# Design review: a minibinder against TsaE

The target is the tRNA threonylcarbamoyladenosine biosynthesis protein TsaE from Phycisphaerae.

Target sequence: MKVHLASPIETEALGARLALQSKIAWKTLALQGDLGAGKTTLVRGMVHALGGNPGDVHSPSYVLEHHYDVNGGVLLHRDAWRGDAGESDTACPECLCLVVEWPERACEEWWPQPALVVTLEHSPSGRTAFLPDGVL

Starting binder: SRESSTLRAARWILQLYAESGLSPEEALKEYAQWRREWLKENPEYAEAFAKNDPEIERIFKEIFGLP

Predicted structure:
Amino acid sequence: MKVHLASPIETEALGARLALQSKIAWKTLALQGDLGAGKTTLVRGMVHALGGNPGDVHSPSYVLEHHYDVNGGVLLHRDAWRGDAGESDTACPECLCLVVEWPERACEEWWPQPALVVTLEHSPSGRTAFLPDGVL
Amino acid sequence: SRESSTLRAARWILQLYAESGLSPEEALKEYAQWRREWLKENPEYAEAFAKNDPEIERIFKEIFGLP
């Protein structure tokens, strides 16, 4: 399904919905999209909806993985841009879910299952999100 | 525009709270907190929220079935 996002506040709200209203169970969110497409904004919405501090959510840097404390556990936020993000996710027993940015650079067989793929693209009037059919 | 986007996001967030089983009072409290945290990082949205407040109230009543 295709969702138009006219500004970042809509991207944050979509993240909140994916965290709490997904009709499809998931342990990994594979989050595709170019730089500036709103990936970190979407993660901020997820973290906030799960009871975490959205101010802790940052764009990936030289650190490969961020851990956010949320209600009931930890959300892992991983950037696969540098190509080695797949191996540490099985070592976090309190992990509620994993979000992988740039998933095309990682081997998806290593992700906790089930995995959802979400794509954010630039558009002339904002962003477009591509979601699995029936997820919301 | 910021105004139309703010209204759409507010509808999604309030729908989320209703589907999560929050009472109208709990949903307003959570909405106010979400709005406050957003404005902390994005103060340029303050005017959009102010302009939208009447319509956000109408949407809230619609979602929770209030007169």

All structures and effects on binding described here are computed predictions, not measurements.

## Phe49Gln

Phe49, in binder helix 3, rests against target Ile9. Versus the starting design, the Phe49Gln mutant is predicted to be the weaker binder. It has no reliable docked position, perhaps because a polar amide covers the hydrophobic isoleucine poorly.

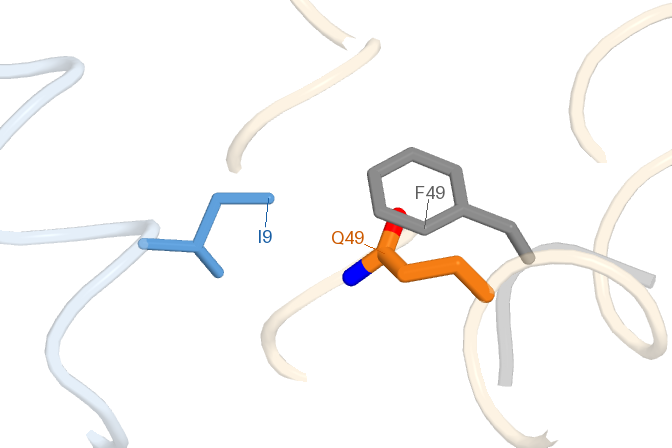
Phe49Gln beside target Ile9, with the old side chain gray, the new one orange and target residues blue. Only one of the repeated predictions is pictured each time, with dashes for its possible hydrogen bonds; the text follows the consensus of the predictions, so the two can differ.

## Tyr45Met

Tyr45, also in helix 3, hydrogen-bonds to target Ser7 and touches Ile9. With Tyr45Met, the binder is predicted to bind less readily. Its placement becomes uncertain, and a flexible chain may be a poor substitute for the flat ring.

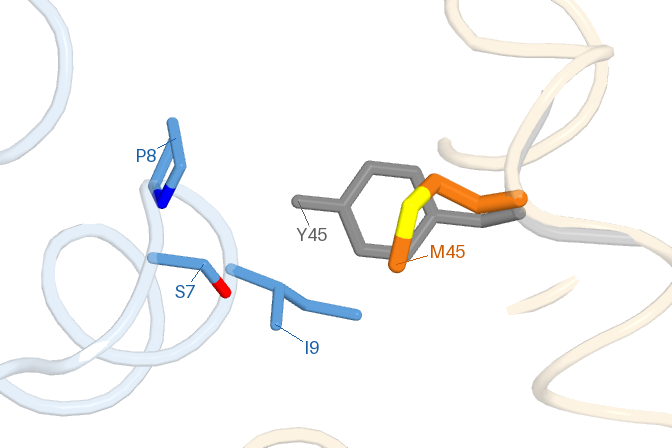
Tyr45Met, overlaid on the earlier pose, with target Ser7, Pro8 and Ile9.

## Ser5Thr

Ser5, in binder helix 1, hydrogen-bonds to target Ser7 and Glu10 and lies against the latter. Ser5Thr makes for a worse predicted binder. No dependable pose emerges; since the hydroxyl survives, the added methyl may crowd a tight site.

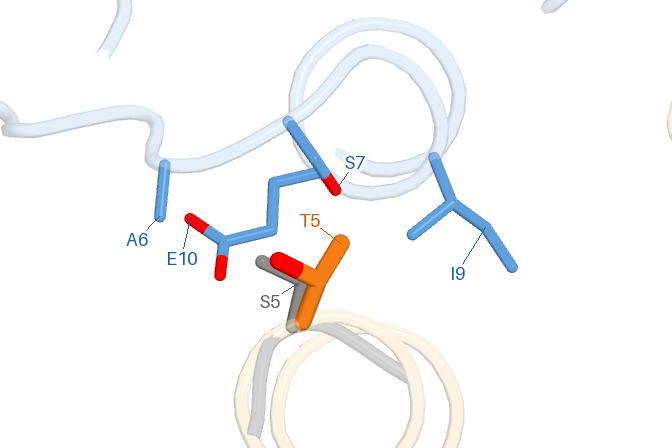
Ser5Thr, overlaid on the earlier pose, near target Ser7 and Glu10.

## Trp34Tyr

Trp34, in binder helix 2, contacts target Ile9 and His48. On this prediction, Trp34Tyr would make binding weaker. The complex is uncertain, but the smaller ring may fail to span those two target residues.

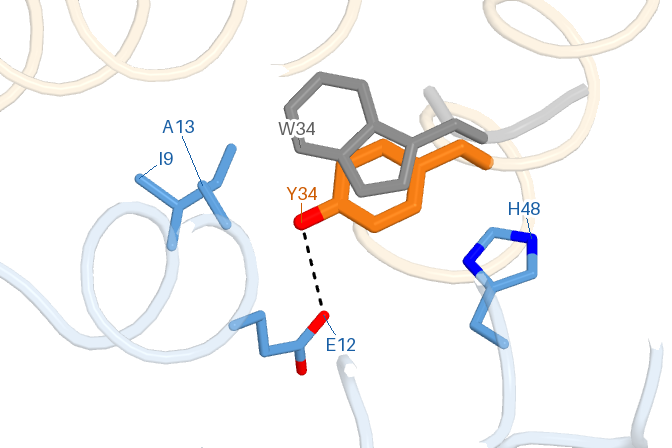
Trp34Tyr among target Ile9, Glu12, Ala13 and His48.

## Trp38Val

One turn along helix 2, Trp38 covers target Pro8, Ile9 and Glu12. The Trp38Val mutant is predicted to bind more tightly than the starting design, and the edit is carried forward.

Val38 touches only Ile9, and the surrounding interface shifts. Binder Ala9 and Trp12 now reach target Glu10, and binder Glu41 meets target Arg44. Binder Ser5 stops packing against target Glu10, Trp12 leaves target Leu14, and Tyr45 loses its hydrogen bond to target Ser7. Removing the bulky indole plausibly lets the helices settle more comfortably.

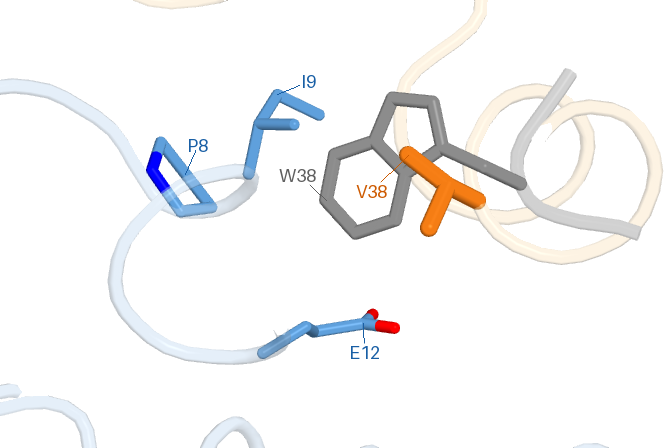
Trp38Val facing target Pro8, Ile9 and Glu12.

## Trp34Glu

Binder Trp34 still bridges target Ile9 and His48. For the Trp34Glu mutant, computed binding deteriorates sharply. No convincing pose remains, likely because a carboxylate replaces a broad aromatic surface beside a hydrophobic residue.

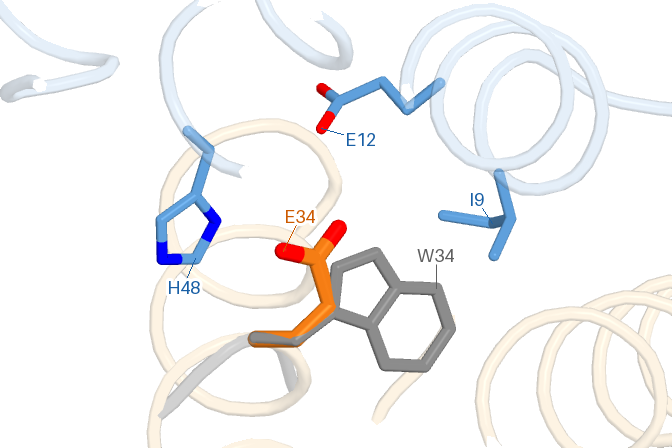
Trp34Glu, overlaid on the earlier pose, with target Ile9, Glu12 and His48.

## Gln15Glu

Gln15, in binder helix 1, makes no consistent target contact. Versus the best design so far, the Gln15Glu mutant is expected to be the stronger binder, and the edit is kept. Glu15 has no lasting contact either, although binder Ser5 again packs against target Glu10. The contacts do not clearly explain the gain; longer-range attraction to target Arg17 is one possibility.

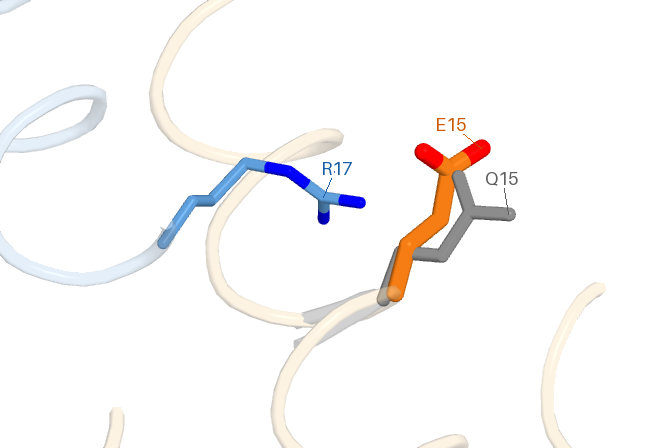
Gln15Glu shown with target Arg17.

## Trp34Lys

This edit puts a positive charge where binder Trp34 meets target Ile9 and His48. With Trp34Lys, the binder is expected to bind far less readily. It cannot be placed reliably. Both charges fare badly here, which suggests that losing the indole matters more than the sign of the charge.

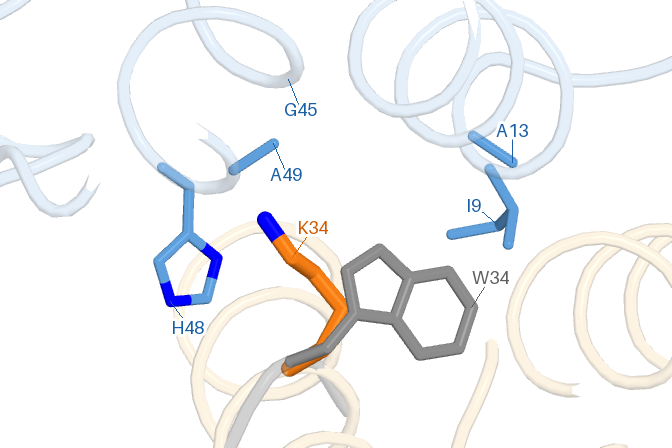
Trp34Lys, overlaid on the earlier pose, near target Ile9, Ala13 and His48.

## Tyr45Trp

Binder Tyr45 now lies across target Ser7, Pro8 and Ile9. Tyr45Trp makes for a much worse binder in the prediction. Trp45 keeps Ser7 and Ile9 but misses Pro8, and binder Ser5 loses its packing against target Glu10. With methionine also disfavored, the site seems to suit a ring of tyrosine's size and shape.

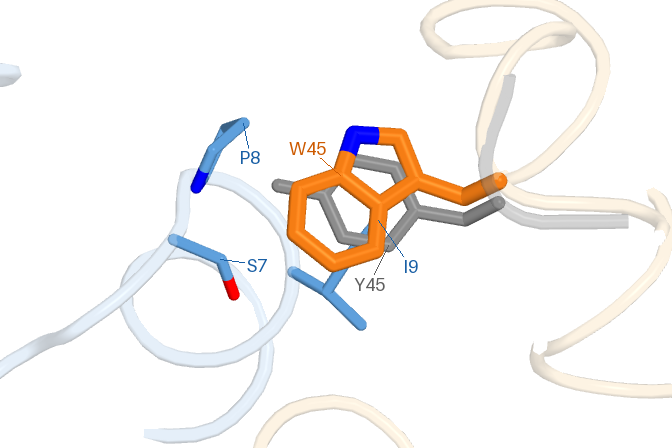
Tyr45Trp against target Ser7, Pro8 and Ile9.

## Leu16Glu

Leu16, in binder helix 1, sits against target Ala16 and Leu20. On this prediction, Leu16Glu would weaken binding.

Glu16 touches target Arg17 and Leu20, forms a salt bridge with that arginine and hydrogen-bonds to the backbone of target Gln21. Binder Tyr17 also reaches target Leu20. However, the contact with target Ala16 goes, and binder Phe49 leaves target Ile9. The new polar interactions apparently do not repay the lost hydrophobic packing and the cost of stripping water from a charge.

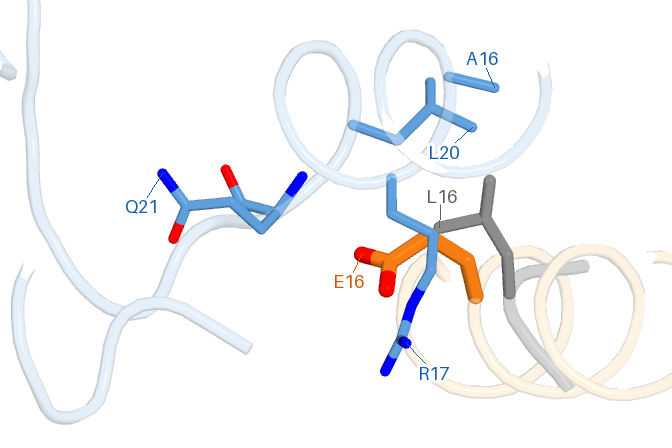
Leu16Glu among target Ala16, Arg17, Leu20 and Gln21.

## Ser20Gln

Further along helix 1, binder Ser20 only grazes target Leu20. The Ser20Gln mutant is expected to bind more tightly than the best design so far, and it takes that design's place. Gln20 packs against Leu20 and hydrogen-bonds to its backbone, so the longer side chain seems to bridge a gap that serine cannot.

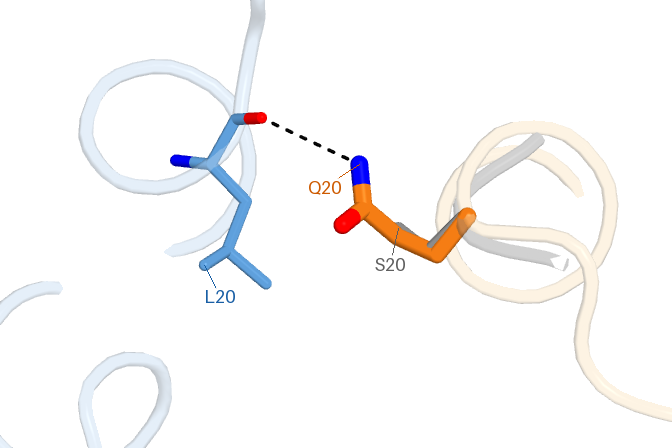
Ser20Gln beside target Leu20.

## Trp34Asn

Here a small, neutral amide replaces the binder indole that contacts target Ile9 and His48. For Trp34Asn, modelled binding deteriorates greatly. The docking is again uncertain, this time without an added charge, which supports a need for tryptophan's large surface.

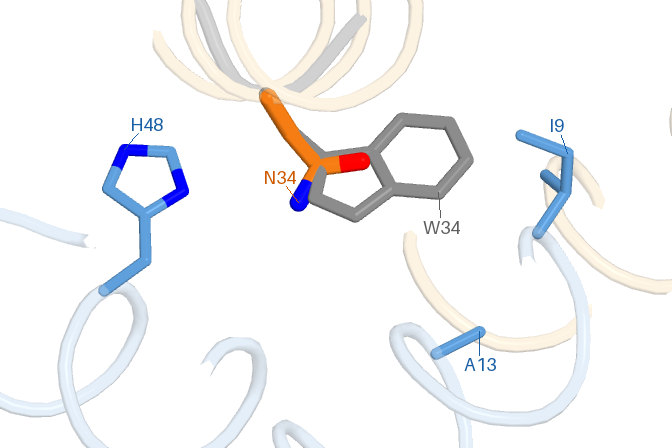
Trp34Asn, overlaid on the earlier pose, with target Ile9, Ala13 and His48.

## Gln20Val

Binder Gln20 holds target Leu20 through packing and a backbone hydrogen bond. Versus the best design so far, Gln20Val is predicted to be the weaker binder.

Val20 scarcely reaches the leucine, and binder Ser5 no longer packs against target Glu10. Binder Leu16 gains contact with target Gln21, and binder Glu41 forms a salt bridge with target Arg44, apparently without compensating. Like serine, valine is presumably too short, and its side chain cannot form hydrogen bonds.

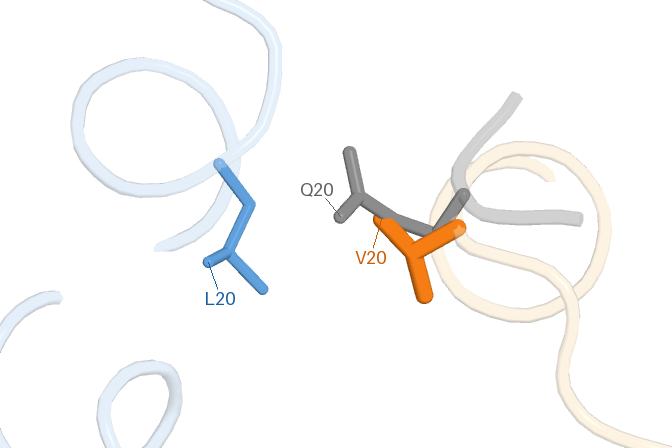
Gln20Val beside target Leu20.

## Arg8Tyr

Arg8, in binder helix 1, hydrogen-bonds to the backbone of target His4 and packs against target Glu10 in a salt bridge. With Arg8Tyr, the binder is predicted to bind much less readily. Tyr8 keeps only the packing, while binder Ser5 and Trp12 lose theirs against target Glu10 and Leu5, respectively. Arginine's charge and hydrogen bonding likely anchor this end of the helix.

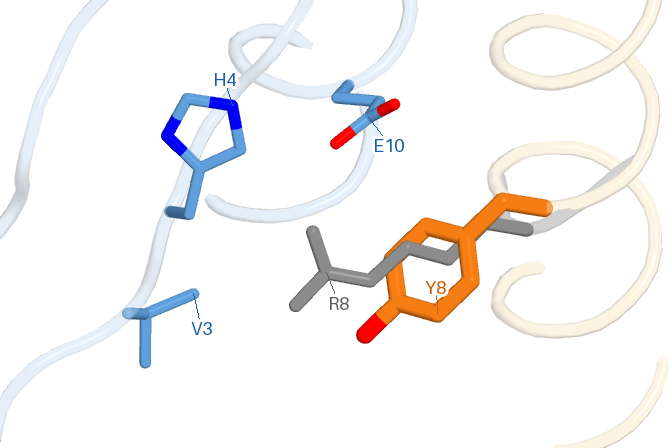
Arg8Tyr near target Val3, His4 and Glu10.

## Ser5Ala

This edit removes the hydroxyl of binder Ser5, which hydrogen-bonds to target Ser7 and Glu10. Ser5Ala makes for a far worse modelled binder. Ala5 still touches Glu10, but the hydrogen bonds vanish. No other contacts change, which points to those bonds as serine's main contribution.

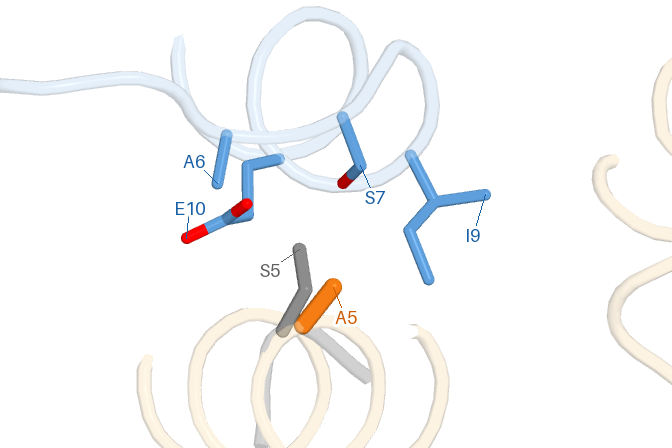
Ser5Ala among target Ala6, Ser7, Ile9 and Glu10.

## Glu41Trp

Glu41, in binder helix 2, leans on target Arg44. On this prediction, Glu41Trp would leave binding about the same, so glutamate stays. Trp41 touches the same arginine, suggesting a tolerant position that does not depend on negative charge.

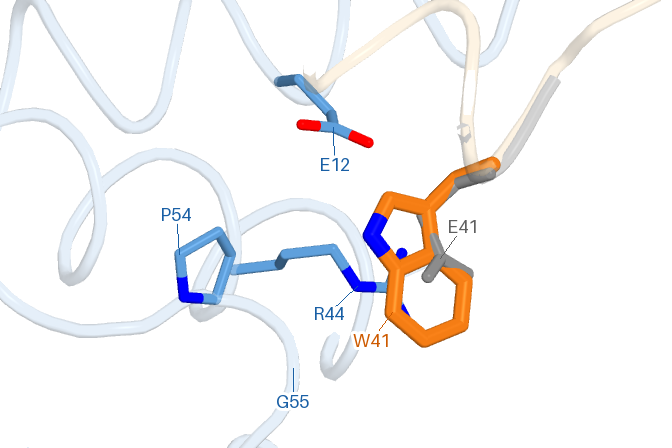
Glu41Trp with target Glu12, Arg44, Pro54 and Gly55.

## Ser5Arg

A long, charged side chain replaces binder Ser5 beside its hydrogen-bond partners, target Ser7 and Glu10. The Ser5Arg mutant is predicted to bind far less tightly than the best design so far. It yields no trustworthy pose. Arginine could in principle pair with Glu10, but probably cannot fit where even threonine is disfavored.

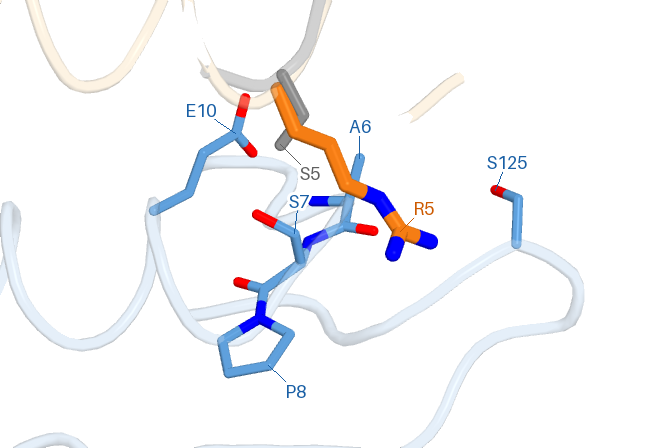
Ser5Arg, overlaid on the earlier pose, near target Ala6, Ser7, Pro8 and Glu10.

## Gln15Glu/Ser20Gln/Trp38Val

The best design overall carries Gln15Glu/Ser20Gln/Trp38Val. It is predicted to bind far better than the start, and its interface is modelled with confidence.

Final binder: SRESSTLRAARWILELYAEQGLSPEEALKEYAQWRREVLKENPEYAEAFAKNDPEIERIFKEIFGLP

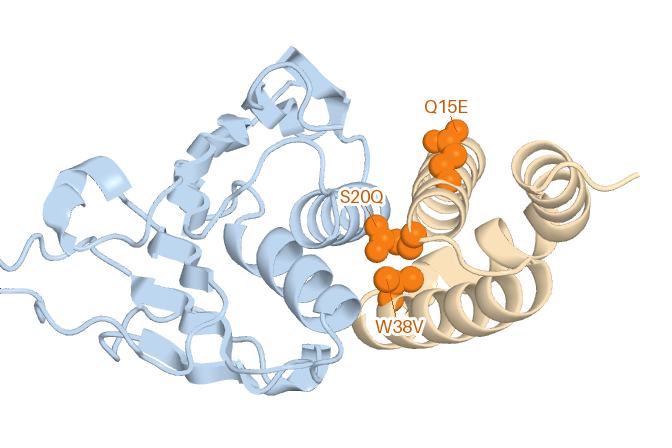
The final complex, with the target pale blue, the binder pale orange and the Gln15Glu/Ser20Gln/Trp38Val side chains as orange spheres.

## What the predictions favor

The predictions favor a precise polar anchor early in binder helix 1. Ser5 supplies a small hydroxyl for target Ser7 and Glu10, while Arg8 engages target Glu10 and the His4 backbone.

Further along, binder Ala9, Trp12, Ile13 and Leu16 form a hydrophobic face against the target helix spanning Ile9 to Leu20, although only Leu16 is tested here. Binder position 20 favors glutamine, long and polar enough to bond with the target backbone. Position 15 favors glutamate over glutamine for unclear reasons; in the final model, it is binder Glu19 that pairs with target Arg17.

Around target Ile9, the preferred binder residues are the aromatics Trp34, Tyr45 and Phe49, with a compact valine at 38. Position 41 accepts glutamate or tryptophan.

The predictions argue against smaller or polar replacements for Trp34, polar substitutions at 16 and 49, tryptophan at 38 or 45, and disturbing Ser5 or Arg8. Extra bulk or a new salt bridge does not by itself improve predicted binding.